Researcher: The target is Coil containing protein, from unclassified Caudoviricetes: MNVAEIINKVEMLEDGMKRTSNAITLGLVAGSPQHVIDGLLNDYKRYSAEYYRFMQTKVEIDNGLREVIQITWDGSFYRDVIQNRGTGEYHVSYTNNIKWAKVFTDEKELQTAIEHVKKENYEYKLLKKR

The starting minibinder is: QLLDLFDTFFPQLKILSKKLPDKGNREKLLSVVKIYQSEIDSLIKKARKSKDEEDNKDVDEEVMKLFEELLDALVKIRKNDQKKKKKKKK

Modeller: Every structure and binding outcome here comes from computation, not from measurement.

Researcher: What happens to predicted binding if we go with p.Phe9Leu+p.Glu68Gln?

Modeller: It gets weaker. In the starting binder, Phe9 on helix 1 rests on target Thr25, while Glu68 on helix 3 lies against target Tyr44 and hydrogen-bonds to Ser48. This design has no reliable pose, and neither change can be blamed alone.

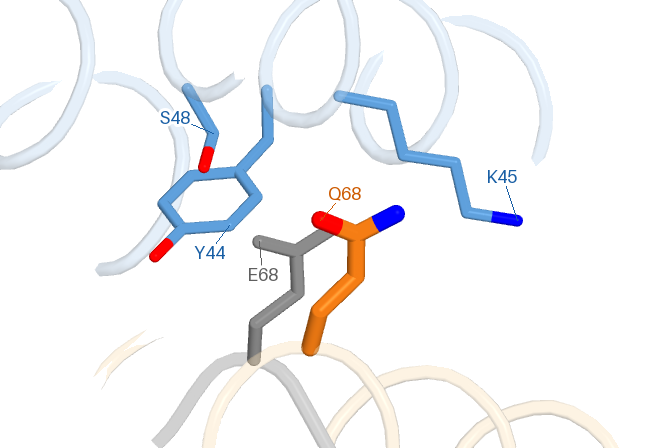
p.Glu68Gln near target Tyr44, Lys45 and Ser48, with the old side chain gray, the new one orange and target residues blue. Each close-up shows one of several predicted models, with close polar atoms joined by dashes; the discussion ignores those that don't recur across predictions.

Researcher: I'm curious whether p.Glu68Arg is predicted to hold the target more firmly than the parent sequence does.

Modeller: No, less firmly, and again the pose is uncertain. A positive charge may be a poor replacement for glutamate near target Lys45.

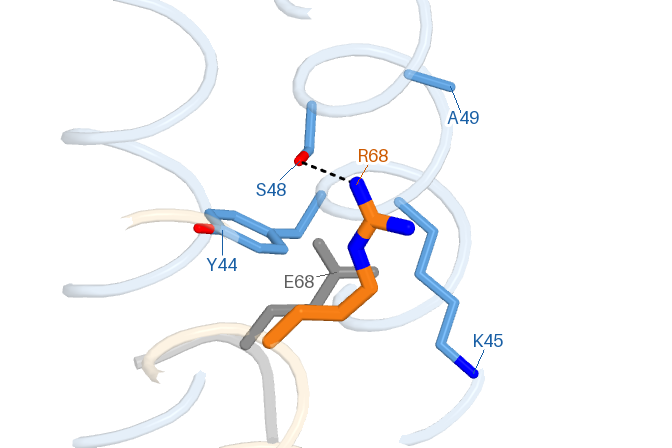
p.Glu68Arg near target Tyr44, Lys45 and Ser48.

Researcher: True or false: p.Glu61Leu would boost predicted affinity.

Modeller: True, it goes up. On helix 3, leucine keeps glutamate's packing and backbone hydrogen bond with target Tyr52 and also reaches Met55. This greasy patch probably prefers a nonpolar partner. Binder Lys57 also gains a salt bridge to target Asp62. This design becomes the parent sequence.

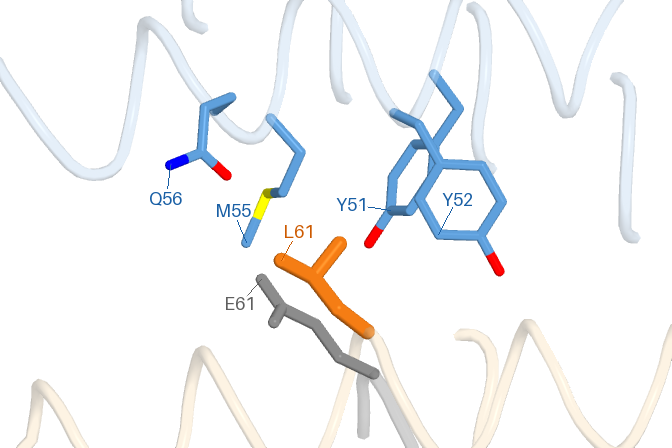
p.Glu61Leu beside target Tyr51, Tyr52 and Met55.

Researcher: What does p.Asp72Glu do to modelled binding?

Modeller: It strengthens it. This helix 3 position keeps its salt bridge to target Lys45 and now also packs against that lysine and Leu41. The extra methylene seems to add contact while preserving the charge pair. The change carries forward.

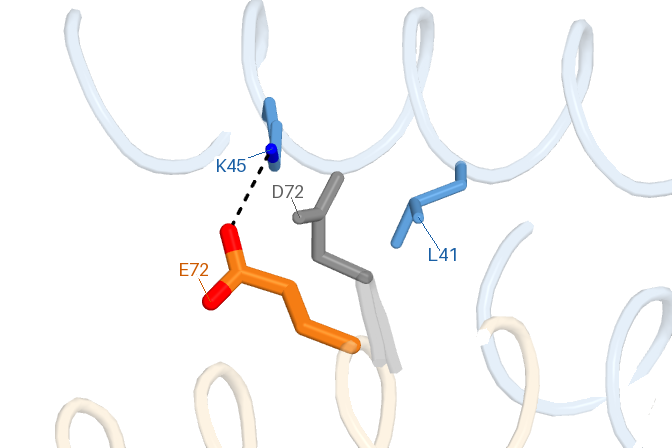
p.Asp72Glu beside target Leu41 and Lys45.

Researcher: Is the p.Leu5Phe design predicted to bind worse than the parent sequence?

Modeller: Yes, it is worse. Both side chains lean on target Lys18 from helix 1, but binder Leu2 loses touch with target Glu14. The bulkier ring may unsettle the binder's N-terminal end.

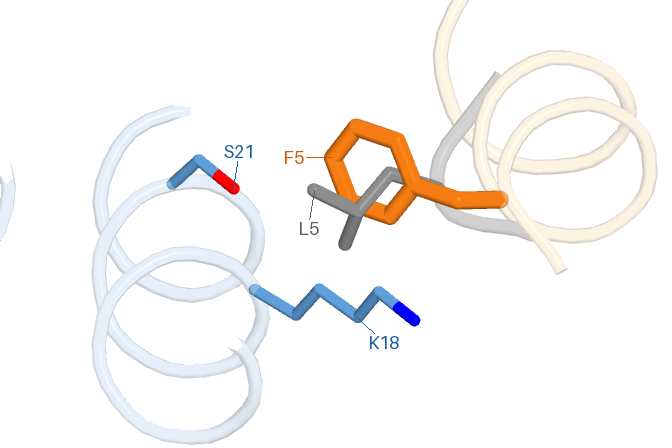
p.Leu5Phe beside target Lys18 and Ser21.

Researcher: What happens to computed binding with p.Asp60Glu?

Modeller: It improves, and the change is kept. Asp60, on helix 3, has no lasting target contact, and glutamate comes near target Glu14, a like charge. Binder Glu54 gains a hydrogen bond to target Asn63, but the contacts don't clearly explain the improvement.

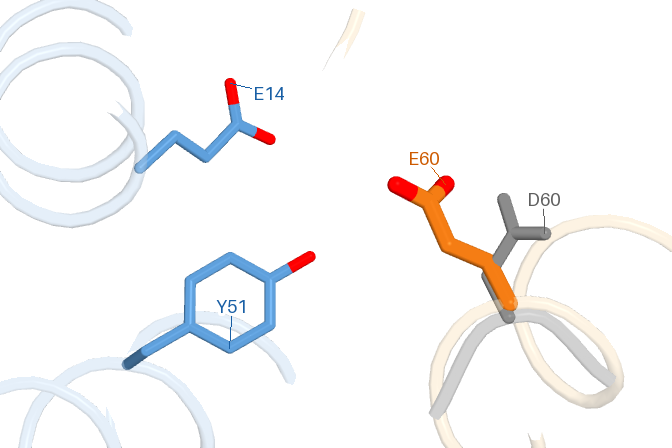
p.Asp60Glu near target Glu14 and Tyr51.

Researcher: Would p.Leu2Pro leave the target more firmly bound in the model?

Modeller: No, less firmly. Leu2, early in helix 1, nestles against target Glu14, Met17, Lys18 and Tyr51. Proline keeps none of this, and binder Gln1 loses its backbone hydrogen bond to target Lys18. The short, rigid ring presumably cannot fill the site.

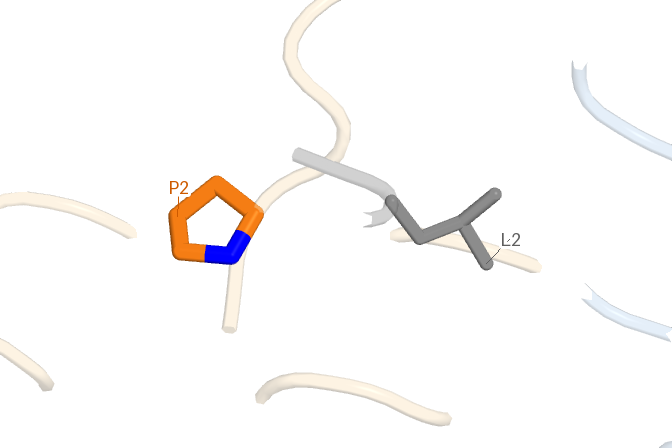
p.Leu2Pro, with the old binder overlaid on the new pose and no target residue close enough to draw.

Researcher: True or false: p.Phe67Arg+p.Arg78Trp would raise predicted affinity.

Modeller: False; it falls sharply. On helix 3, Phe67's packing against target Ser21 and Tyr44 gives way to an arginine hydrogen bond to Ser21. Trp78 touches target Leu28, Gln34 and Ile37 but forfeits Arg78's hydrogen bonds to Gln34 and the Gly31 and Ser32 backbone. Either loss could be responsible.

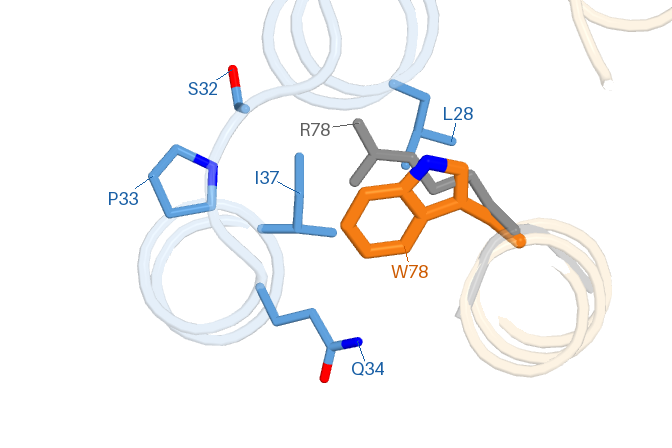
p.Arg78Trp near target Leu28, Gln34 and Ile37, with the old binder overlaid on the new pose.

Researcher: What does p.Glu68Pro do to predicted binding?

Modeller: It weakens it greatly. Proline still touches target Tyr44 but cannot hydrogen-bond to Ser48, and it may distort helix 3. Given the arginine result too, glutamate appears well matched here.

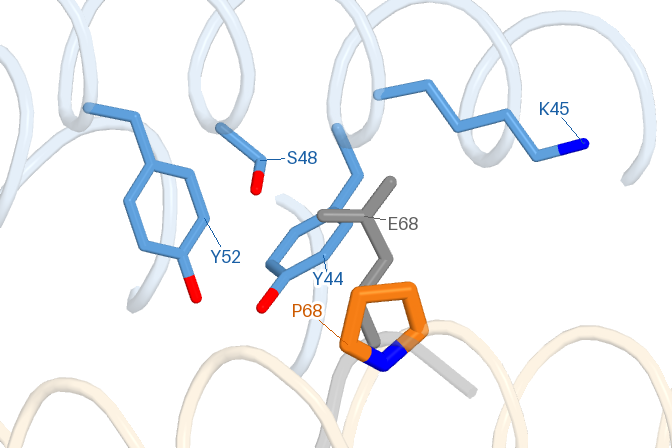
p.Glu68Pro beside target Tyr44, Ser48 and Tyr52.

Researcher: Is p.Leu5Phe+p.Ser17Ala expected to bind worse than the parent sequence?

Modeller: Yes, much worse. Phe5 gives up leucine's contact with target Lys18 and only grazes Ser21 and Asn22, while binder Gln1 and Leu2 lose contacts too. Position 17, also on helix 1, has no persistent target contact either way. Phenylalanine is suspect from its earlier result, though alanine may contribute.

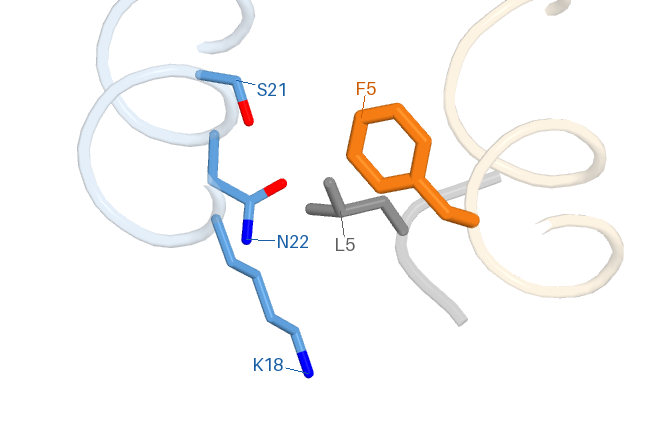
p.Leu5Phe near target Lys18, Ser21 and Asn22.

Researcher: What happens to modelled binding if we go with p.Leu2Met?

Modeller: It's roughly unchanged, so leucine stays. Methionine retains target Glu14, Met17 and Lys18, missing only Tyr51. Unlike proline, another sizeable nonpolar side chain apparently serves.

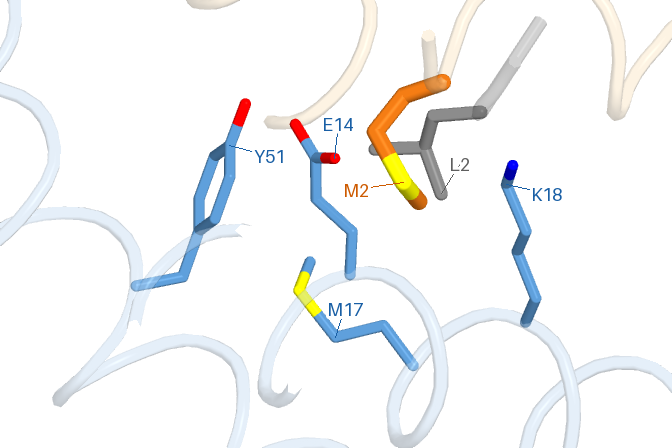
p.Leu2Met among target Glu14, Met17, Lys18 and Tyr51.

Researcher: I'd like to know whether p.Leu13Val+p.Arg78Asn gives a firmer predicted hold.

Modeller: Yes, firmer, and both changes join the parent sequence. Leu13 on helix 1 only brushes target Thr25, and valine drops that contact. Asn78 keeps target Leu28 and the hydrogen bond to Gln34, so arginine's bonds to the target backbone look dispensable. Binder Leu16 regains target Val29 as binder Lys19 stops packing there. Neither change can claim the credit alone.

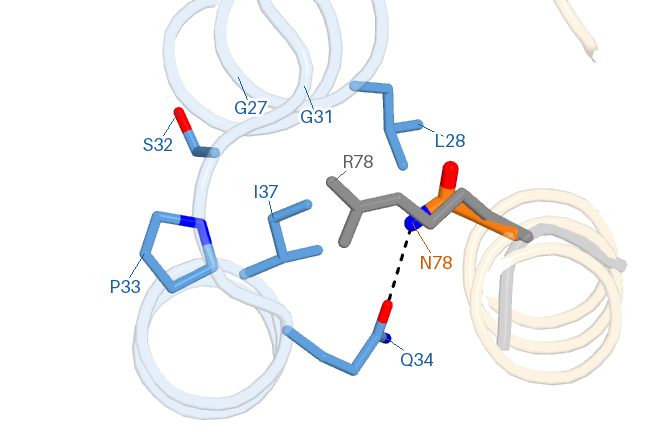
p.Arg78Asn beside target Leu28, Gly31, Ser32 and Gln34.

Researcher: True or false: p.Leu20Ala would boost computed affinity.

Modeller: False; it drops steeply. Neither side chain at this loop position stays in contact with the target. Yet binder Phe9 loses target Thr25, and binder Ile15 and Lys19 lose target Val29. Leu20 may help hold helix 1 in place.

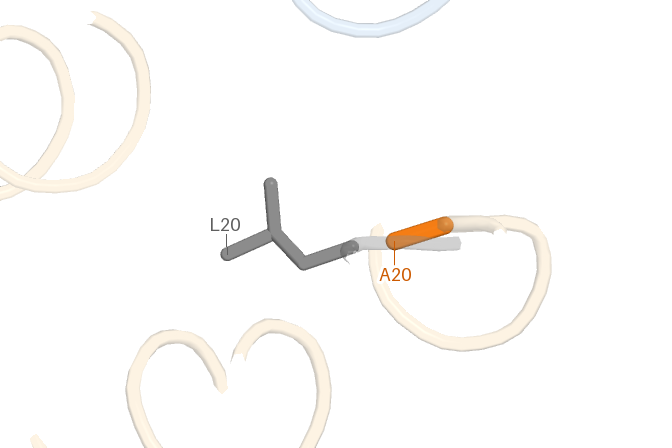
p.Leu20Ala, with no target residue near enough to draw.

Researcher: What does p.Asp41Asn do to predicted binding?

Modeller: Nothing notable, and it isn't kept. This helix 2 position makes no regular target contact before or after, which may be why removing its charge matters little. The salt bridge from binder Lys57 to target Asp62 disappears without evident cost.

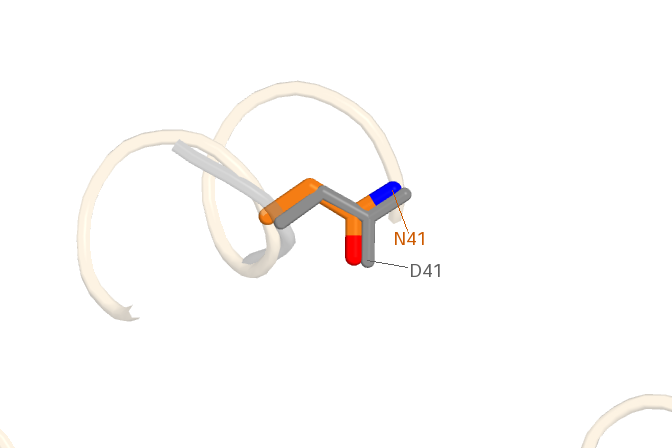
p.Asp41Asn, with no target residue within drawing range.

Researcher: Is p.Leu5Phe+p.Glu53Pro a worse binder in the predictions?

Modeller: Yes, far worse. Phe5 still meets target Lys18, but binder Leu2, Phe9 and Lys19 each lose a contact along helix 1. Proline removes Glu53's faint touch on target Arg130 and could disturb helix 3. The two effects can't be separated.

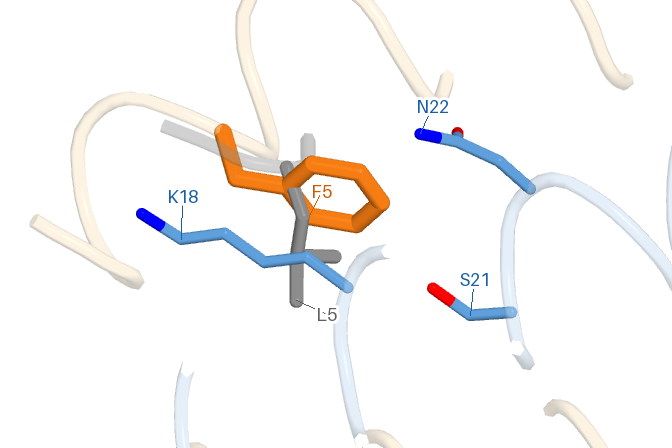
p.Leu5Phe beside target Lys18, Ser21 and Asn22.

Researcher: What happens to expected binding with p.Met64Ile?

Modeller: It gets weaker. Isoleucine packs against target Met17 and Tyr51, but the backbone hydrogen bonds from binder positions 64 and 65 to target Tyr52 vanish. A beta-branched side chain may shift how helix 3 sits.

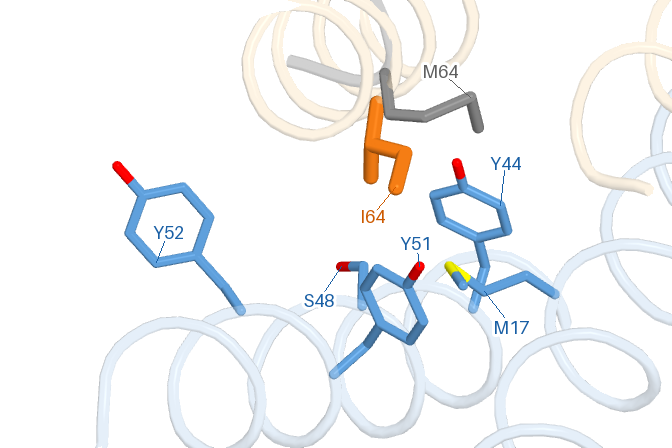
p.Met64Ile among target Met17, Tyr51 and Tyr52.

Researcher: Does p.Leu5Phe alone, on the current parent sequence, give a firmer predicted hold?

Modeller: No, a much looser one. The ring adds target Ser21 to the Lys18 contact, but binder Leu2 loses target Met17 and binder Leu71 loses target Ile24. Every Phe5 design costs Leu2 some contact, which suggests crowding.

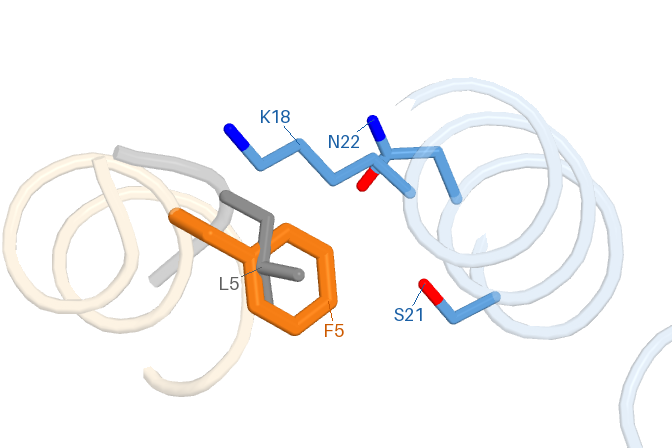
p.Leu5Phe next to target Lys18, Ser21 and Asn22.

Researcher: True or false: p.Pro11Ala would increase predicted affinity.

Modeller: False; it goes down. Neither residue holds a target contact, yet binder Gln1 and Leu2 lose target Lys18, and binder Phe9 loses target Thr25. Alanine usually favors helices, but proline may give helix 1 a shape that fits this surface.

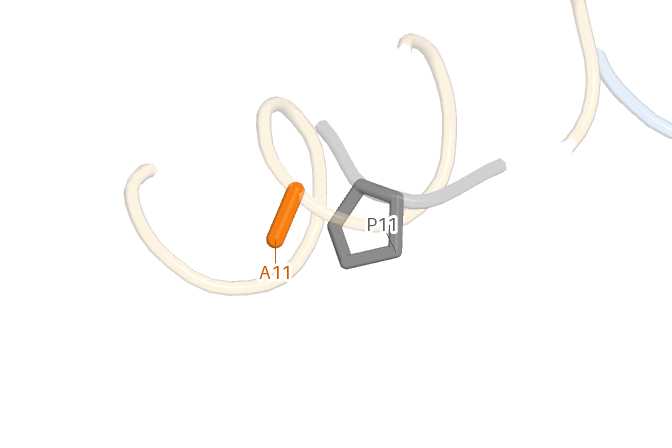
p.Pro11Ala, with the old binder overlaid on the new pose and no target residue close enough to draw.

Researcher: Which design comes out best overall?

Modeller: The one carrying p.Leu13Val+p.Asp60Glu+p.Glu61Leu+p.Asp72Glu+p.Arg78Asn. It has a confidently modelled interface and is predicted to bind far better than the start: QLLDLFDTFFPQVKILSKKLPDKGNREKLLSVVKIYQSEIDSLIKKARKSKDEEDNKDVELEVMKLFEELLEALVKINKNDQKKKKKKKK

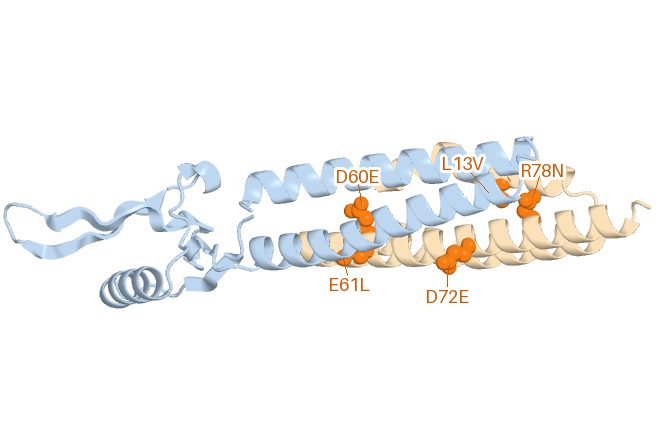
The whole final complex, with the target pale blue, the binder pale orange and side chains that differ from the start as orange spheres.

Researcher: What does this target want from a binder?

Modeller: The predictions favor two helices lying along it. On binder helix 3, they favor leucine at 61 against target Tyr51, Tyr52 and Met55, methionine at 64, and glutamates at 68 and 72 for target Ser48 and Lys45. The best design also keeps nonpolar Phe67, Leu71 and Val75 over the target stretch from Tyr44 to Ile37, with polar Asn78 bonding to target Gln34.

On helix 1, they favor leucine or methionine at 2 and leucine at 5, around target Lys18, with Phe9 on target Thr25 and Ile15 and Leu16 on target Val29. Binder Pro11 and Leu20 seem worth preserving, although neither contacts the target steadily.

The predictions argue against phenylalanine at 5, proline at 2 or 68, arginine at 68 and isoleucine at 64. They also caution against adding a contact at the expense of neighboring ones.